The binder covers a mostly helical surface near the C-terminal end of the penicillinase repressor from Actinomycetota. Leucine, isoleucine, valine and phenylalanine side chains line this surface, with charged residues around them. The binder is a 65-residue minibinder with three helices. Every structure and binding outcome here is computed, and none comes from measurement.

Target sequence: MAGRPKKTHSGLAPLESAVMDVVWARAAPLSVRQVLDDLNSRRPEPFAYTTVMTVMNRLVAKGVLHRSGAARRYQYEATASDAAAIATREVIQTHGDAAIAHFVSEAKADPDLLRRLRALLDEETR

Starting binder: MTEREKRRFLRQVAGHLEAAEDEEELRVVMAVGIALAMVLGNREAIPEAIRVYRRVRRRLRRRAA

Predicted structure:
């Protein structure tokens, strides 16, 4: 099914989102080659190695990926567990106190969320 | 998160805990702070935030008595 659009995560370009989907699915450090092969296994028109490498290094510059190792043998891993964690980080970093206040307000308005949060509190304060 | 960002987050959560007007609000703020610390990879902030929570809780309970 060629041409089906992929969901783009907030704050990430389309290819950045696709790279992160691969990284999160593997749950282990990956090389550029490993990400490239995964991306291209699902496409009729393959990405170039240098295109994927450039995107992965941009994600490192954004703090979304962490790169380790030596040149030409770099391994990459996510700094956050999913797209929601990245978005939450950006909101807290940008808006700080106001964002926390809004999270509190939303929790007060949602009985199911409030119940889950109280359970979490009970676990952490034992 | 950098160490500076981690400390700023803790100060922000602590400020909201100190501002809570009753125990119900205090519990919600603390739970949100814990959840956010987990999402942000800043779990080391949780014990300190809980110390603030317990201090404020004692103060609020004295006023309610």
């Amino acid at each position: 099914m060629a041409g089906r659009p992929k969901k783009t995560h907030s704050g990430l370009a389309p290819l950045e989102s696709a790279v992160m989907d691969v990284v999160w699915a593997r749950a282990a450090p990956l090389s550029v080659r490993q990400v490239l092969d995964d991306l291209n296994s699902r496409r009729p028109e393959p990405f170039a190695y240098t295109t994927v490498m450039t995107v992965m290094n941009r994600l490192v510059a954004k703090g979304v990926l962490h790169r380790s190792g030596a040149a030409r043998r770099y391994q990459y891993e996510a700094t956050a567990s999913d797209a929601a964690a990245i978005a939450t980080r950006e909101v807290i970093q940008t808006h700080g106190d106001a964002a926390i206040a809004h999270f509190v307000s939303e929790a007060k308005a949602d009985p199911d969320l409030l119940r889950r949060l109280r359970a979490l509190l009970d676990e952490e304060t034992r | 998160m950098t160490e500076r960002e981690k400390r700023r987050f803790l100060r922000q959560v602590a400020g909201h805990l100190e501002a809570a007007e009753d125990e119900e609000e205090l519990r919600v703020v603390m739970a949100v702070g814990i959840a956010l610390a987990m999402v942000l990879g800043n779990r080391e902030a949780i014990p300190e935030a809980i110390r603030v929570y317990r201090r404020v809780r004692r103060r609020l309970r004295r006023r309610a008595a």

## Trial 1: H16Y

The binder's H16, in helix 1, hydrogen-bonds to the side chain and backbone of target D97 and rests against I100 and A101. H16Y is predicted to hurt binding badly. The variant has no reliable modelled placement on the target. Tyrosine is longer and lacks histidine's ring nitrogens, so it probably cannot reproduce those bonds.

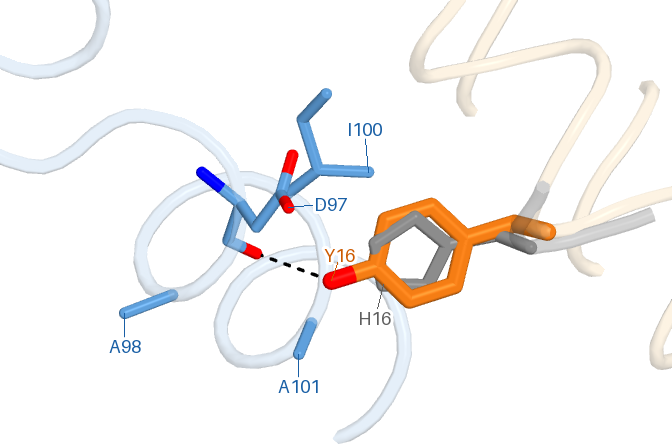
H16Y near target D97, I100 and A101, with the old side chain gray, the new one orange and target residues blue. In every panel, a dashed line is a polar contact in that particular model; some don't hold up in repeat predictions, and the text doesn't count them.

## Trial 2: V28E

V28, in binder helix 2, lies against target V104 and L114. With V28E, the binder is expected to bind far less strongly. Again no dependable complex emerges, plausibly because burying a carboxylate between hydrophobic side chains is costly.

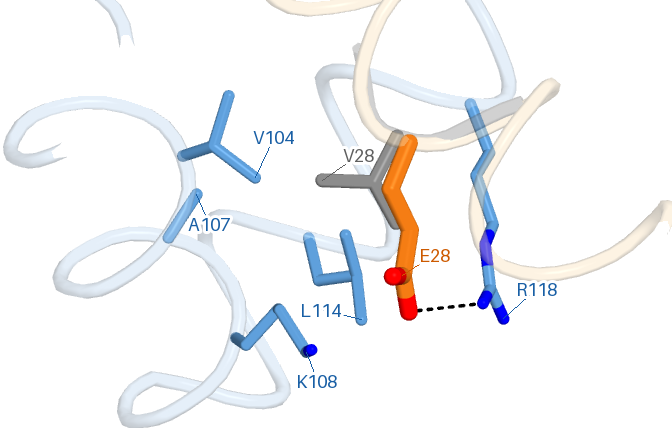
V28E near target V104, K108 and L114.

## Trial 3: M38H

M38, further along helix 2, contacts target L120 and E124. The M38H variant probably binds about equally well in the model. Histidine gains a hydrogen bond to E124 but gives up L120, and the two effects may cancel. Methionine stays.

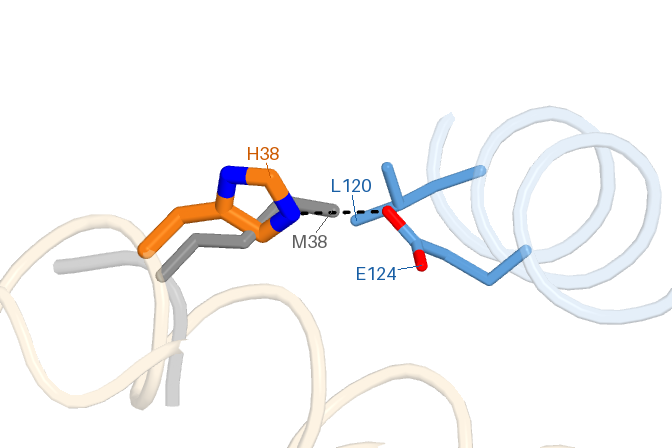
M38H beside target L120 and E124.

## Trial 4: V13F/H16R

Both changes fall in helix 1, where V13 grazes target I100 and H16 bonds to D97. V13F/H16R is predicted to weaken binding severely, and leaves no trustworthy arrangement to inspect. Arginine could in principle pair with aspartate, but both new side chains may be too bulky here. Neither can be blamed alone.

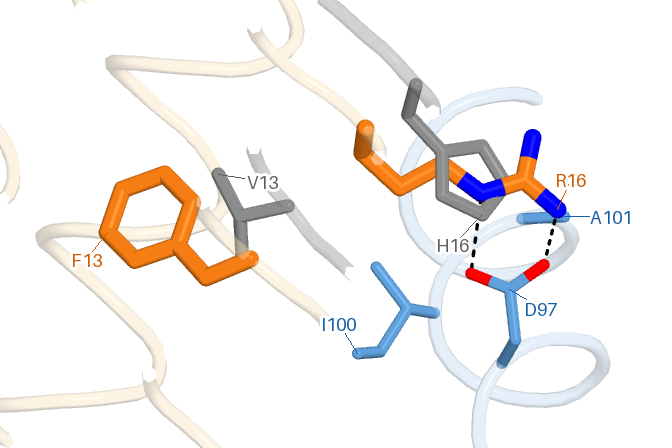
V13F/H16R near target D97, I100 and A101.

## Trial 5: E25Y

E25, early in helix 2, forms a salt bridge with target K108. Changed by E25Y, the binder should bind about as strongly, according to the prediction. Tyrosine leans on V104 instead, and binder R27 gains a salt bridge to target D122. Either these compensate or the original bridge contributes little. The change is not kept.

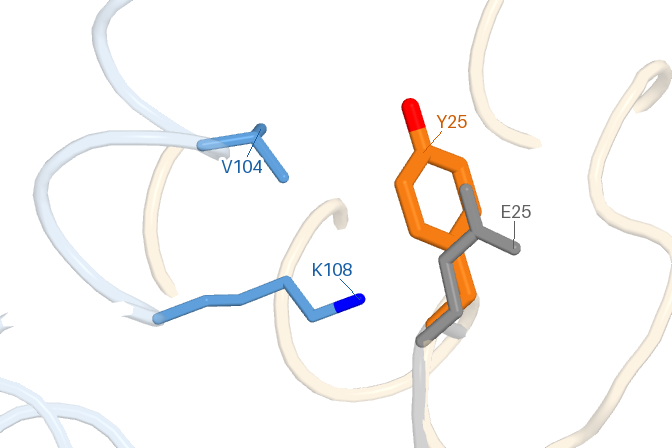
E25Y beside target V104 and K108.

## Trial 6: L40I

L40, late in helix 2, sits against target R89 and I92. The L40I variant is predicted to bind better and becomes the best design so far. Isoleucine contacts T88 and R89, with a backbone hydrogen bond to R89. The binder's N-terminus also engages: M1 makes a backbone hydrogen bond with target G63 and touches R89, while E5 meets Q93. Branching nearer the backbone may seat this end of the binder more snugly.

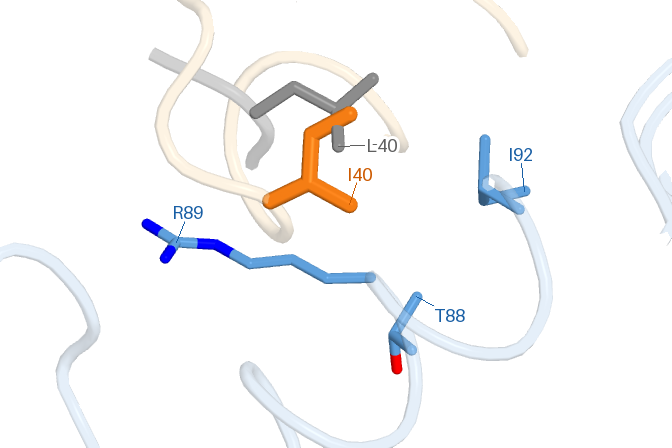
L40I among target T88, R89 and I92.

## Trial 7: A31G

A31, midway along helix 2, presses against target L117. A31G helps predicted binding and joins L40I in the best design so far. Glycine only brushes L117 and L120, but helix 3 gains contacts, I46 with target E124 and Y53 with L121. Binder R8 and R54 lose hydrogen bonds to the target backbone. Glycine usually destabilizes a helix, yet removing the methyl group may let the two proteins settle closer.

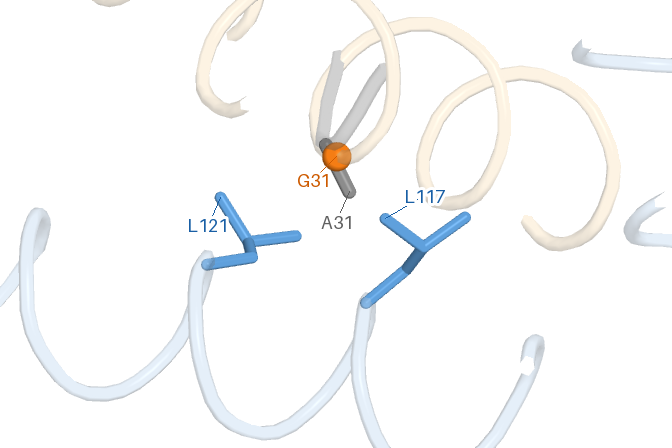
A31G facing target L117 and L121.

## Trial 8: L36V/I40Q

In helix 2, L36 contacts target I92 and F103, and I40 contacts T88 and R89. With L36V/I40Q, the binder is expected to bind much more weakly, so the pair is dropped. Valine keeps both partners, but glutamine hardly reaches R89 or I92, and the M1 and E5 contacts gained in trial 6 disappear. That casts suspicion on the polar glutamine, although neither change is tested alone.

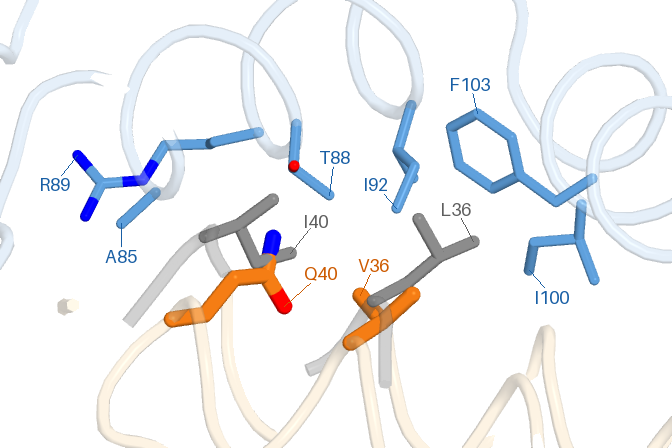
L36V/I40Q near target T88, R89, I92 and F103.

## Trial 9: G31L

The binder's G31 lightly touches target L117 and L120. The G31L variant probably binds far worse, by the computed result. Leucine reaches R118 and L121, but binder R27 loses L121, and I34 loses L120 and E124. It seems to act as a wedge, which fits the order at this position: glycine, then alanine, then leucine. Glycine stays.

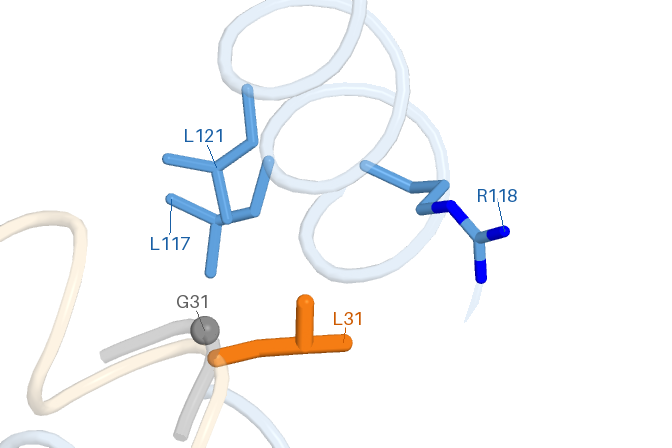
G31L against target L117, R118 and L121.

## Trial 10: E25A

E25 still holds its salt bridge to target K108. E25A leaves predicted binding essentially unchanged and is not adopted. Alanine scarcely touches K108, binder V28 picks up that lysine, and L36 loses I92. Since two very different replacements are tolerated, the bridge looks dispensable, perhaps because water competes for both charges.

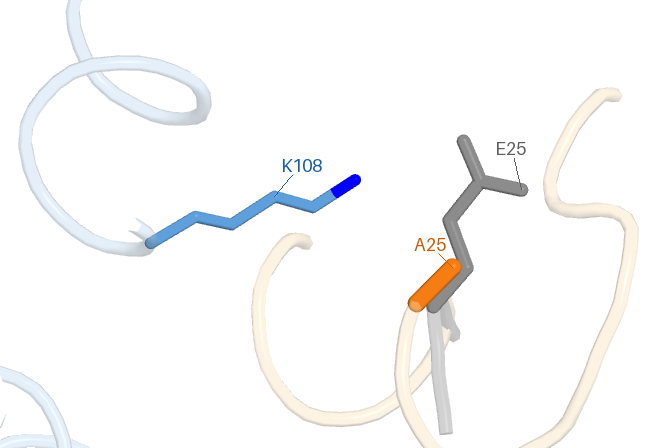
E25A beside target K108.

## Trial 11: F9I

F9, in helix 1, rests on target I92. Given F9I, the binder is predicted to bind far less strongly, and phenylalanine stays. Isoleucine still touches I92, but the M1–G63 bond and the E5–Q93 and I40–T88 contacts go. New binder–target pairings, M1–Q93 and E24–R118, evidently do not make up for them. The aromatic ring may supply the bulk that positions this end of the binder.

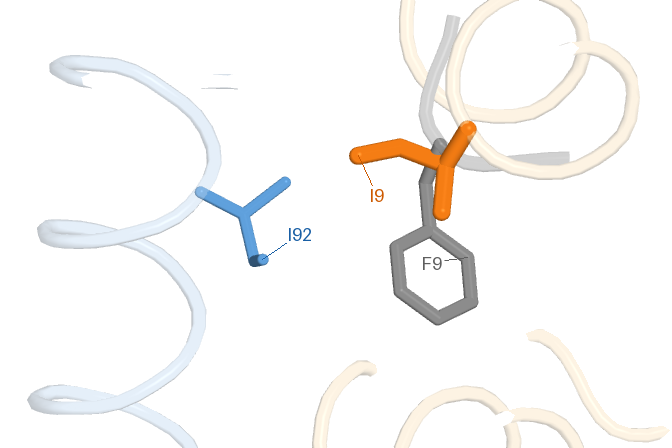
F9I beside target I92.

## Trial 12: Q12L/M38L

Q12 in helix 1 lies on target G96, and M38 in helix 2 on L120. The Q12L/M38L variant binds better in the prediction and becomes the best design so far. L12 spans G96 and D97, while L38 keeps L120. Binder R8 regains its hydrogen bond to the Q93 backbone and I40 adds I92, though V28 loses V104. Leucine favors helices and offers a nonpolar surface, which may help at either site, but the credit cannot be divided.

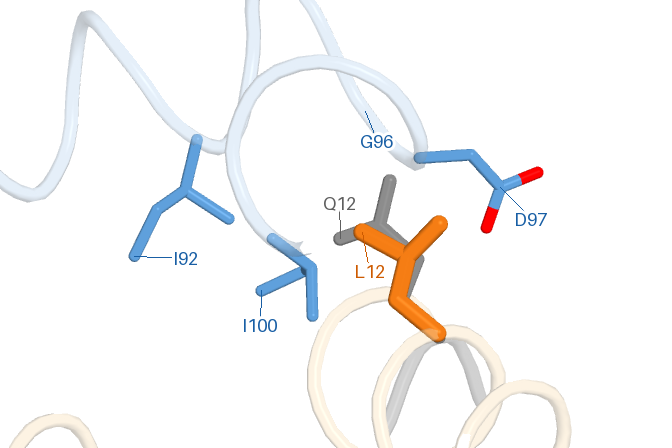
Q12L near target I92, G96, D97 and I100.

## Trial 13: E5D/V32A

E5 in helix 1 touches target Q93, and V32 in helix 2 contacts F103 and V104. E5D/V32A hurts modelled binding and is discarded. Aspartate hydrogen-bonds to Q93, but alanine reaches only F103. Binder R8 shifts its bond from the Q93 backbone to that of I92, while T2 loses target K62 and R27 loses R118. Thinner hydrophobic packing is a plausible cause, though the shorter acid could also contribute.

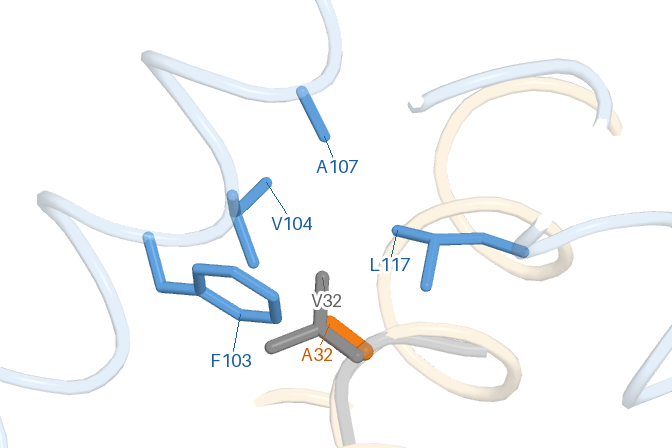
V32A near target F103, V104, A107 and L117.

## Trial 14: V39L

V39, late in helix 2, meets target A85 and T88. With V39L, the binder is expected to bind about as strongly. Leucine keeps the same partners, and binder T2 loses K62. There appears to be room for an extra carbon but little to gain from it, so valine remains.

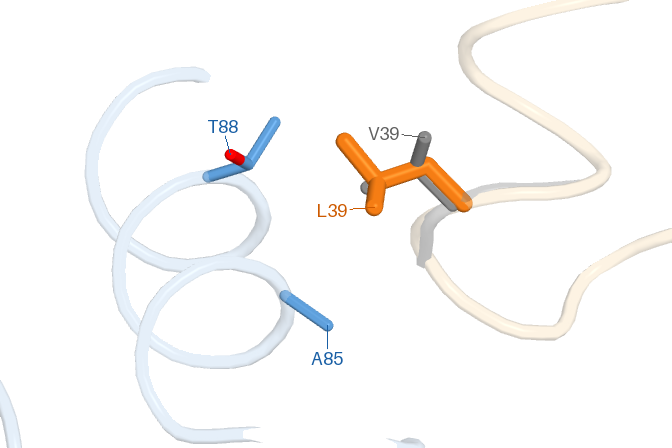
V39L beside target A85 and T88.

## Trial 15: R27Y

R27, in helix 2, lies along target R118 and L121, bringing two positive charges close together. The R27Y variant probably binds worse in the model and is not kept. Tyrosine retains both partners. Binder V28 gains V104 and K108, R8 bonds to the I92 backbone, and V39 loses A85. These shifts do not clearly explain the decline, but removing an apparent charge repulsion is no guarantee of improvement.

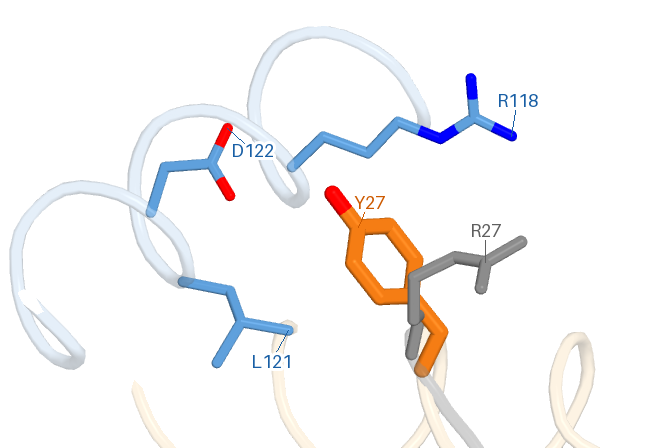
R27Y near target R118, L121 and D122.

## Trial 16: L12I/L36F

Binder L12 covers target G96 and D97, and L36 contacts I92 and F103. L12I/L36F is predicted to weaken binding greatly and is set aside. Yet contacts increase: I12 adds I100, F36 adds A99 and I100, and V28 regains V104. The two side chains may crowd each other around I100, though the contacts establish neither the cause nor which change is responsible.

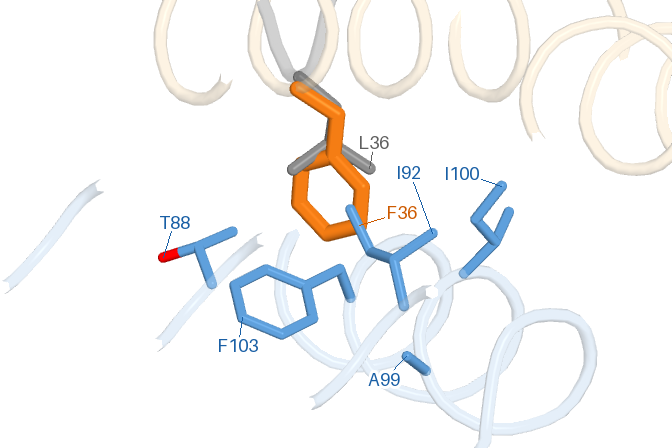
L36F among target I92, A99, I100 and F103.

## What the predictions favor

The best design overall comes from trial 12 and carries Q12L/A31G/M38L/L40I. It has a confidently modelled interface and is predicted to bind far better than the starting design.

Final binder: MTEREKRRFLRLVAGHLEAAEDEEELRVVMGVGIALALVIGNREAIPEAIRVYRRVRRRLRRRAA

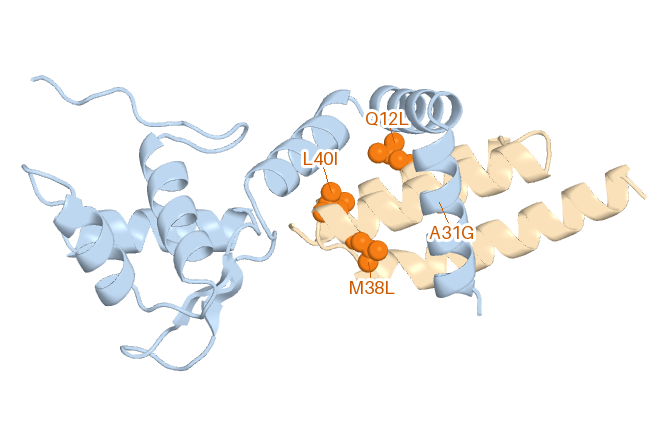
The whole final complex, with the target pale blue, the binder pale orange and side chains that differ from the start as orange spheres.

The predictions favor closely fitted hydrophobic packing along binder helix 2. They support valine at 28 against target L114, isoleucine at 40 against T88, R89 and I92, and glycine at 31, where L117 seems to leave little room. V32 and L36 are worth keeping against F103, although both are varied only in pairs. Helix 1 does best with an aromatic F9 on I92 and with H16 hydrogen-bonded to D97. Leucines at 12 and 38 are favored as a pair, and arginine is preferred to tyrosine at 27.

Binder positions 25, 38 and 39 tolerate the substitutions tried. The main things to avoid are an acid at 28, bulk at 31, a smaller side chain at 9 and replacement of H16, with more tentative caution against a polar residue at 40. Extra contacts alone do not bring stronger predicted binding on this surface, where the size and shape of each side chain seem to matter more.